# Fitting a minibinder to the surface of IscX

How can a small helical protein cover exposed hydrocarbon while satisfying the charges and backbone groups beside it? This site on the bacterial Fe-S assembly protein IscX poses that problem, with nonpolar side chains lying among glutamates and asparagine-bearing loops. Any effect on binding described here is a computational prediction, and the structures too are computed rather than measured.

Target sequence: MNWTDSLDIAIALNDAYPKINPCIVNFVDLRQMVIALNEFDDDVNKSGEKILEVIQMNWIEERE

Starting binder, 82 residues: RPFTPDDRAFARLVALLLERYAARNGGVSERIVEIALEYVSNLITGGGGQVAYFLKNPDRLQRFFERTVDRIAAEEARAAAR

This is the structural model for those sequences.
């Protein structure tokens, strides 16, 4: 699972952190949460603000 | 990290978005205010990169803010329905 798999990442985050409110998570914490996913296998340094924004938006939608 | 002029500008932008939402919707719930304050606090605590990103891309911040607030308002509406 790579940084560009934004929907799959959001699903995994929602399953891994069911109590965390995705609306208020900052990008620093979000990046660490994604890297900690067992399914995640990409260069940890490739995260940018654009992809983290997309992941967070997908996570918010997944929580609904 | 030290509080910067960019952090201050970001907080003002979120406050402006909140004021506009309240004007458009005839007010804003206490929960929405709390989420907005917590969001600002978390972003400023995180790193300057996210603050700078949204200052350069205020339309993306507006979309994010409105999506977040609409989600909360929908939850409140479901809780109020009987």
């Amino acid at each position: 699972m790579n940084w560009t798999d934004s929907l799959d990442i959001a699903i995994a985050l929602n399953d891994a952190y069911p109590k965390i409110n995705p609306c208020i998570v900052n990008f620093v914490d979000l990046r660490q949460m994604v890297i900690a996913l067992n399914e995640f296998d990409d260069d940890v340094n490739k995260s940018g603000e654009k992809i983290l924004e997309v992941i967070q938006m997908n996570w918010i939608e997944e929580r609904e | 990290r030290p509080f910067t002029p960019d952090d201050r500008a970001f907080a003002r932008l979120v406050a402006l978005l909140l004021e506009r939402y309240a004007a458009r919707n005839g007010g804003v719930s206490e929960r929405i205010v709390e989420i907005a304050l917590e969001y600002v606090s978390n972003l400023i605590t995180g790193g300057g990169g996210q603050v700078a990103y949204f200052l350069k891309n205020p339309d993306r911040l507006q979309r994010f803010f409105e999506r977040t607030v609409d989600r909360i308002a929908a939850e409140e509406a479901r809780a109020a329905a009987r």

Each candidate makes one or more swaps in the binder and is compared with the running best, initially the starting design.

## Helix 4 and its neighbours

What follows from aspartate in place of Arg71, a helix 4 residue that rests against the target's Cys23 and Glu64?

Result: The modelled interface deteriorates, and the binder cannot be placed reliably. A negative charge near the target's Glu64 probably causes repulsion.

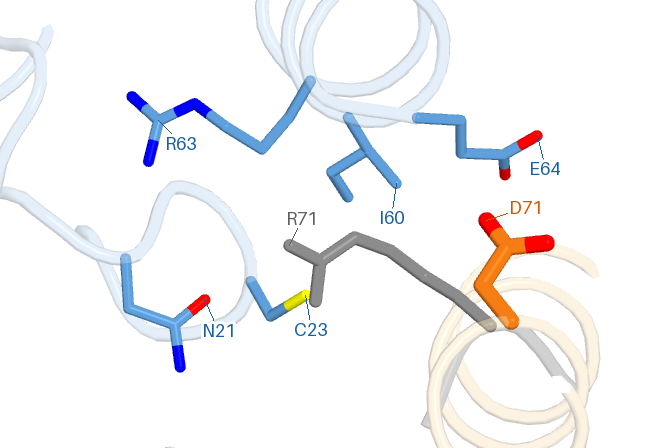
Aspartate (orange) in place of Arg71 (gray), overlaid on the earlier pose, with target residues including Cys23 and Glu64 in blue. Dashes in these pictures mark polar contacts in a single prediction; a bond that most other predictions lack is treated as absent in the text.

What about tryptophan in place of Tyr39, arginine in place of Gln50 and arginine in place of Ala77? Tyr39 in helix 2 meets the target's Ile24. Gln50 in helix 3 contacts target Asn26 and Phe27, hydrogen-bonding to the latter's backbone. Ala77 in helix 4 has no steady partner.

Result: The modelled interface deteriorates sharply, leaving no dependable pose. Larger side chains may crowd the target around Asn26, but no single swap can be blamed.

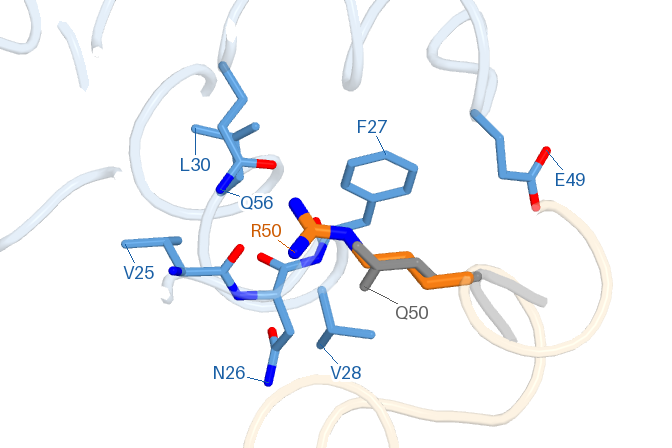
Arginine in place of Gln50, overlaid on the earlier pose near target Asn26 and Phe27.

How does the binder fare with leucine in place of Tyr53, arginine in place of Phe64 and asparagine in place of Arg67? Tyr53 in helix 3 contacts target Glu49 and Lys50 and hydrogen-bonds to Glu53. In helix 4, Phe64 covers target Cys23, Gln56, Met57 and Ile60, while Arg67 touches Met57 and forms a salt bridge with Glu61.

Result: Severe deterioration follows, and the modelled placement becomes uncertain. Giving up a hydrogen bond, nonpolar cover and a charge pair together is a plausible cause.

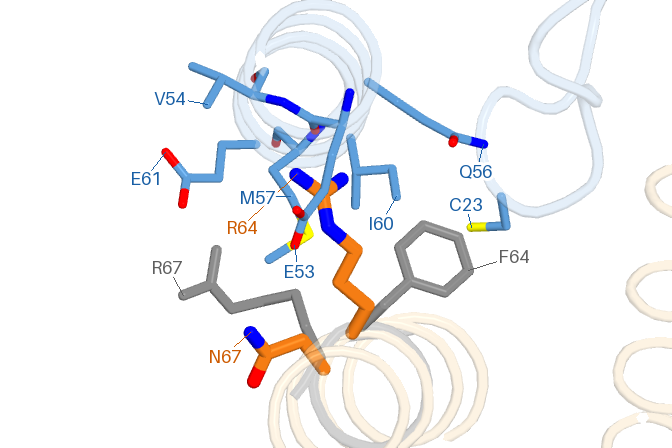
Arginine in place of Phe64 and asparagine in place of Arg67, overlaid on the earlier pose near target Met57, Ile60 and Glu61.

## Around the target's Phe27

What happens with tyrosine in place of Phe54, which grazes the target's Phe27 from helix 3?

Result: The modelled interface improves greatly, making this the running best. Binder Tyr54 and Tyr53 both settle against target Phe27, and binder Arg71 gains a hydrogen bond to the backbone of target Glu61, although two packing contacts elsewhere lapse. The added hydroxyl may favor a better ring position at this partly polar surface.

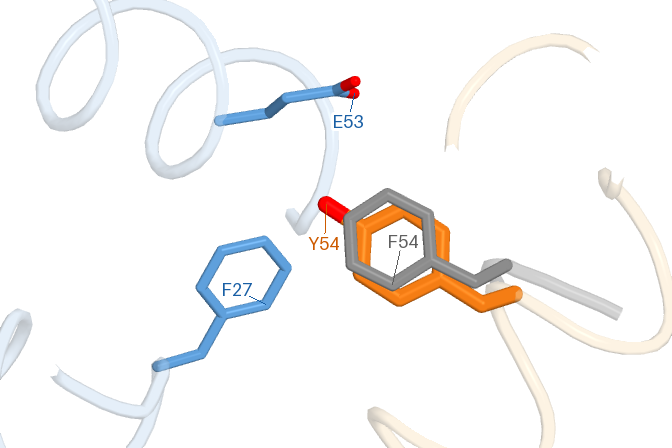
Tyrosine in place of Phe54, beside target Phe27 and Glu53.

What comes of leucine in place of Tyr39, serine in place of Leu43 and histidine in place of Tyr54? The outgoing residues lie against target Ile24, Asn26 and Phe27, respectively.

Result: The modelled interface deteriorates badly. All three replacements only brush the target, suggesting that the smaller side chains together leave too much surface uncovered.

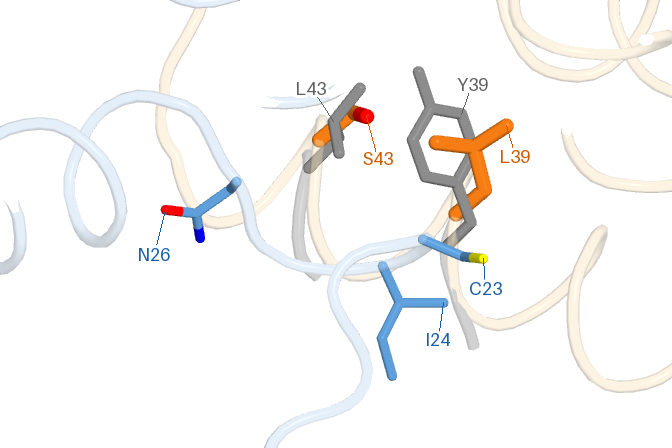
Leucine in place of Tyr39 and serine in place of Leu43, near target Ile24 and Asn26.

## Beside the target's Glu64, Ile24 and Ile60

What is the effect of histidine in place of Arg78, which lightly touches the target's Glu64 from helix 4?

Result: The modelled interface deteriorates. His78 makes no lasting contact, probably because a shorter, mostly neutral side chain offers the glutamate little attraction.

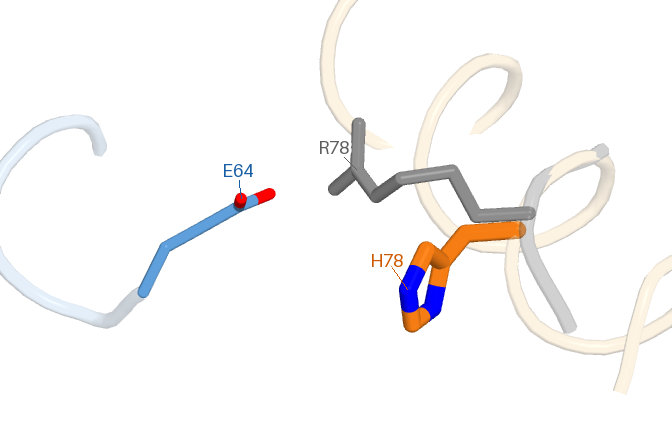
Histidine in place of Arg78, with target Glu64.

How does valine do in place of Glu38, which leans on the target's Ile24 from helix 2?

Result: There is a large deterioration in the modelled interface, with no trustworthy pose to explain it. Valine's short reach and poorer fit to a helix may both matter.

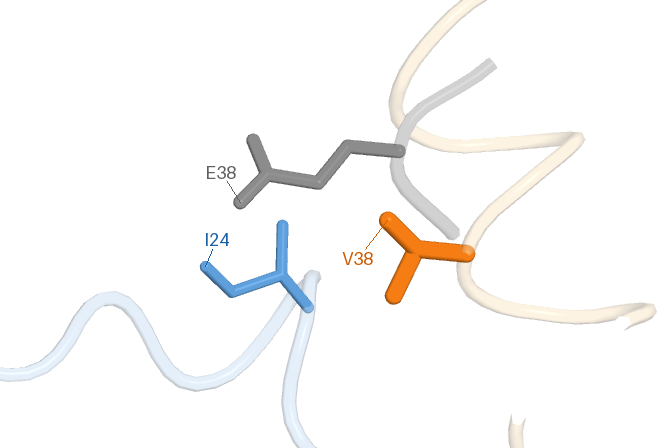
Valine in place of Glu38, with target Ile24.

What about leucine in place of Asn42, phenylalanine in place of Gln50 and leucine in place of Phe64? Asn42 in helix 2 hydrogen-bonds to the backbone of target Ile24 and, through its own backbone, to Asn26. Gln50 bonds to the backbone of target Phe27, and Phe64 covers target Gln56, Met57 and Ile60.

Result: The modelled interface deteriorates steeply, and no reliable arrangement emerges. Nonpolar side chains cannot hydrogen-bond to the target's backbone, which likely contributes.

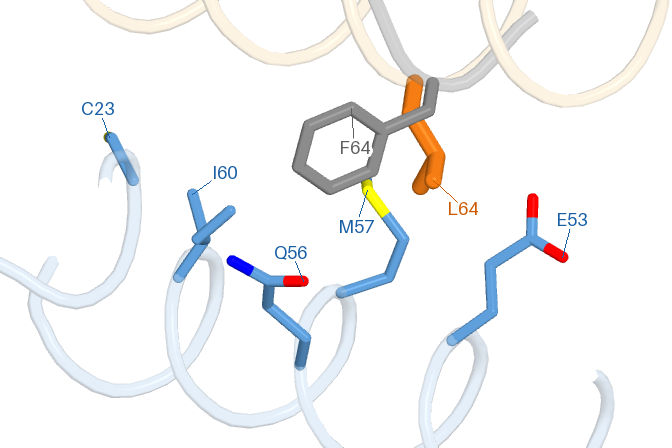
Leucine in place of Phe64, overlaid on the earlier pose near target Gln56, Met57 and Ile60.

What does leucine in place of Phe64 do alone, facing those same target residues?

Result: The modelled interface deteriorates, though less severely. Leu64 keeps target Gln56 and Met57 but misses Ile60, and binder Arg71 lets go of target Glu61. The broad ring seems needed to span this patch, and the milder loss suggests that the swaps at 42 and 50 jointly added harm.

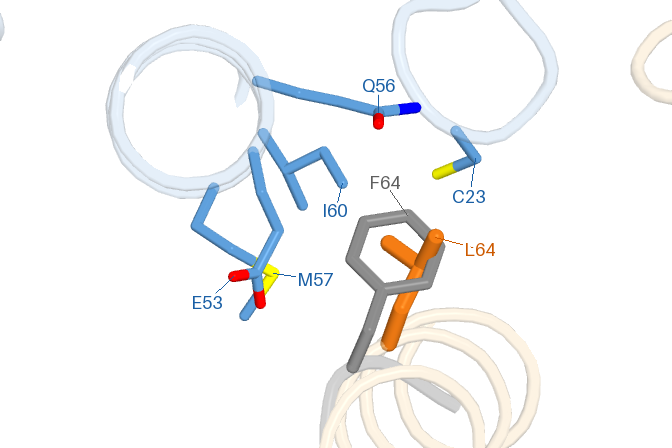
Leucine in place of Phe64, with target Gln56, Met57 and Ile60.

How does leucine in place of Glu38 affect the meeting with the target's Ile24?

Result: The modelled interface deteriorates. Leu38 still rests on that isoleucine, so the contacts do not explain the loss.

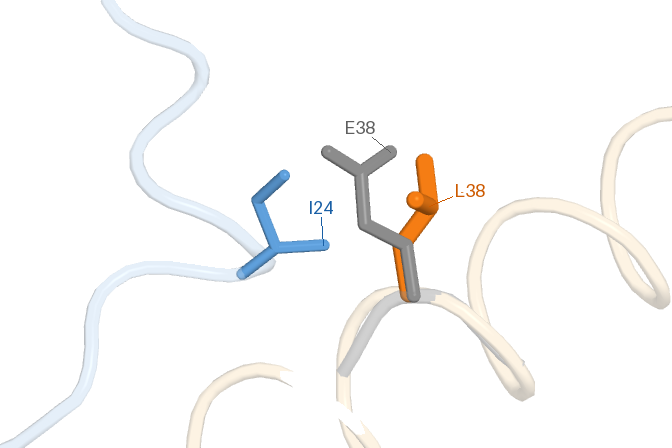
Leucine in place of Glu38, with target Ile24.

What follows from phenylalanine in place of Ile35, a helix 2 residue that skims the target's Asn21, Cys23 and Ile24?

Result: The modelled interface improves, and Phe35 joins the running best. Its ring sits against target Cys23 and Ile24, plausibly filling space that isoleucine leaves open, although binder Arg71 loses its hydrogen bond to target Glu61.

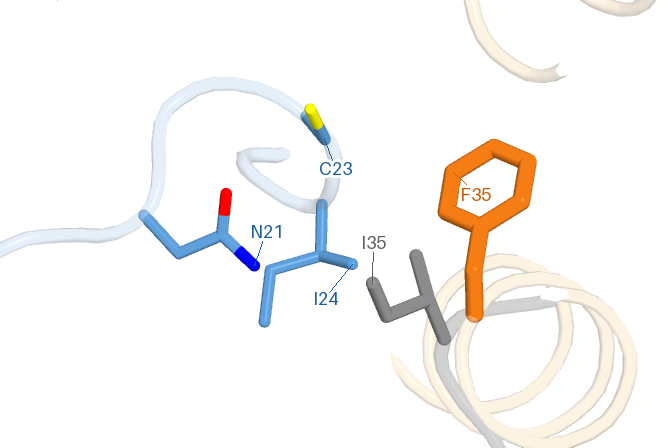
Phenylalanine in place of Ile35, near target Asn21, Cys23 and Ile24.

## The target's C-terminus and Asn26 loop

What happens with arginine in place of Glu75, a helix 4 residue without a steady target partner?

Result: This swap improves the modelled interface and is carried forward. Arg75 hydrogen-bonds to the backbone of target Ile60 and Arg63. Those bonds may help, as may removing a negative charge near the target's acidic end.

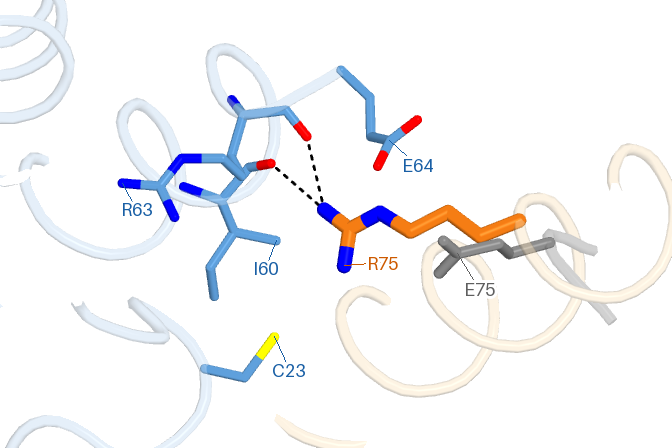
Arginine in place of Glu75, near target Ile60, Arg63 and Glu64.

What comes of isoleucine in place of Phe35, serine in place of Asn42 and valine in place of Leu43? In helix 2, Phe35 covers target Cys23 and Ile24, Asn42 hydrogen-bonds with target Ile24 and Asn26, and Leu43 lies against that asparagine.

Result: The modelled interface improves, and all three swaps enter the running best. Ser42 keeps the earlier hydrogen bonds and adds bonds to the backbone and side chain of target Asn26. Binder Ile35 and Val43 make only glancing contact, and Arg75 loses its bonds to the target's backbone. Serine's close polar fit may outweigh these losses, though no candidate isolates it.

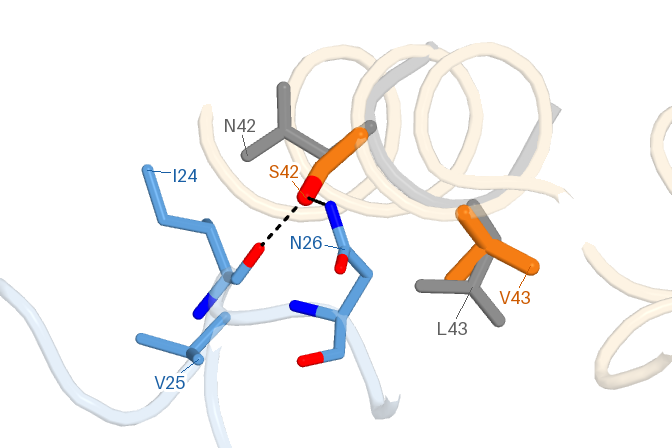
Serine in place of Asn42 and valine in place of Leu43, beside target Ile24, Val25 and Asn26.

How does the binder fare with phenylalanine in place of Tyr39, asparagine in place of Gly47 and glutamine in place of Ile72? Tyr39 contacts target Ile24, the loop residue Gly47 grazes target Val28, and Ile72 in helix 4 covers target Cys23.

Result: The modelled interface deteriorates greatly. Asn47 gains packing against target Val28, but Phe39 scarcely reaches the target and Gln72 loses steady contact. Binder Ser42 and Tyr54 also lose interactions. Loosening around target Cys23 and Ile24 may spread across the site.

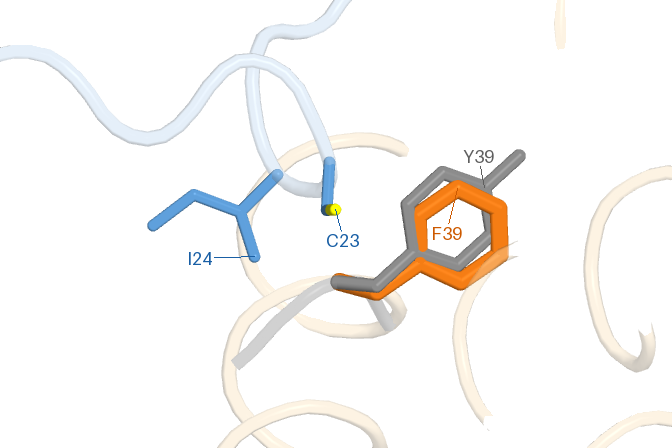
Phenylalanine in place of Tyr39, near target Cys23 and Ile24.

What about isoleucine in place of Arg75, which now only brushes the target's Arg63?

Result: The modelled interface is essentially unchanged, so Arg75 stays. Ile75 just grazes target Glu64, suggesting a peripheral position.

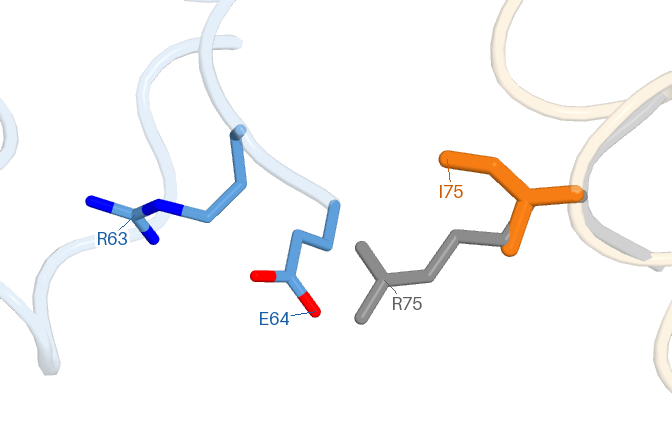
Isoleucine in place of Arg75, near target Arg63 and Glu64.

What does glycine do in place of Arg75, given that same light touch on the target's Arg63?

Result: The modelled interface holds about level, and the running best stands. Gly75 has no steady contact, so the earlier gain here probably owes more to removing glutamate than to adding arginine.

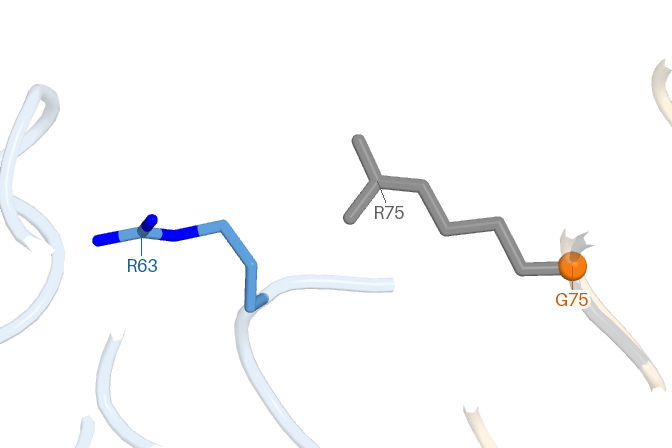
Glycine in place of Arg75, with target Arg63.

## The whole interface

The best design overall carries Ser42, Val43, Tyr54 and Arg75, with position 35 back at isoleucine. Its modelled interface is greatly improved over the start and is predicted with confidence.

Final sequence: RPFTPDDRAFARLVALLLERYAARNGGVSERIVEIALEYVSSVITGGGGQVAYYLKNPDRLQRFFERTVDRIAAREARAAAR

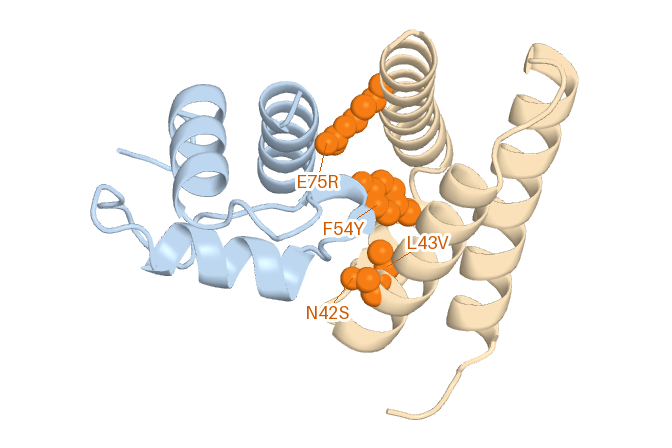
The final complex, with the target pale blue, the binder pale orange and side chains that differ from the start as orange spheres.

Along the target's Ile24 to Phe27 stretch, the predictions favor polar binder side chains that hydrogen-bond to backbone, as Ser42 and Gln50 do, with Glu38 and Tyr39 covering target Ile24. They favor tyrosines at binder positions 53 and 54, each packing against target Phe27 and hydrogen-bonding to target Glu53.

On helix 4, the favored pattern has a broad aromatic at 64 over target Met57 and Ile60, with binder Thr68 and Ile72 against target Cys23. Arginines at 60, 67, 71 and 78 pair with the target's glutamates, while position 75 is tolerant. The predictions argue against acidic residues at 71 or 75, aliphatic replacements at 38, and shrinking the aromatic side chains that cover the site.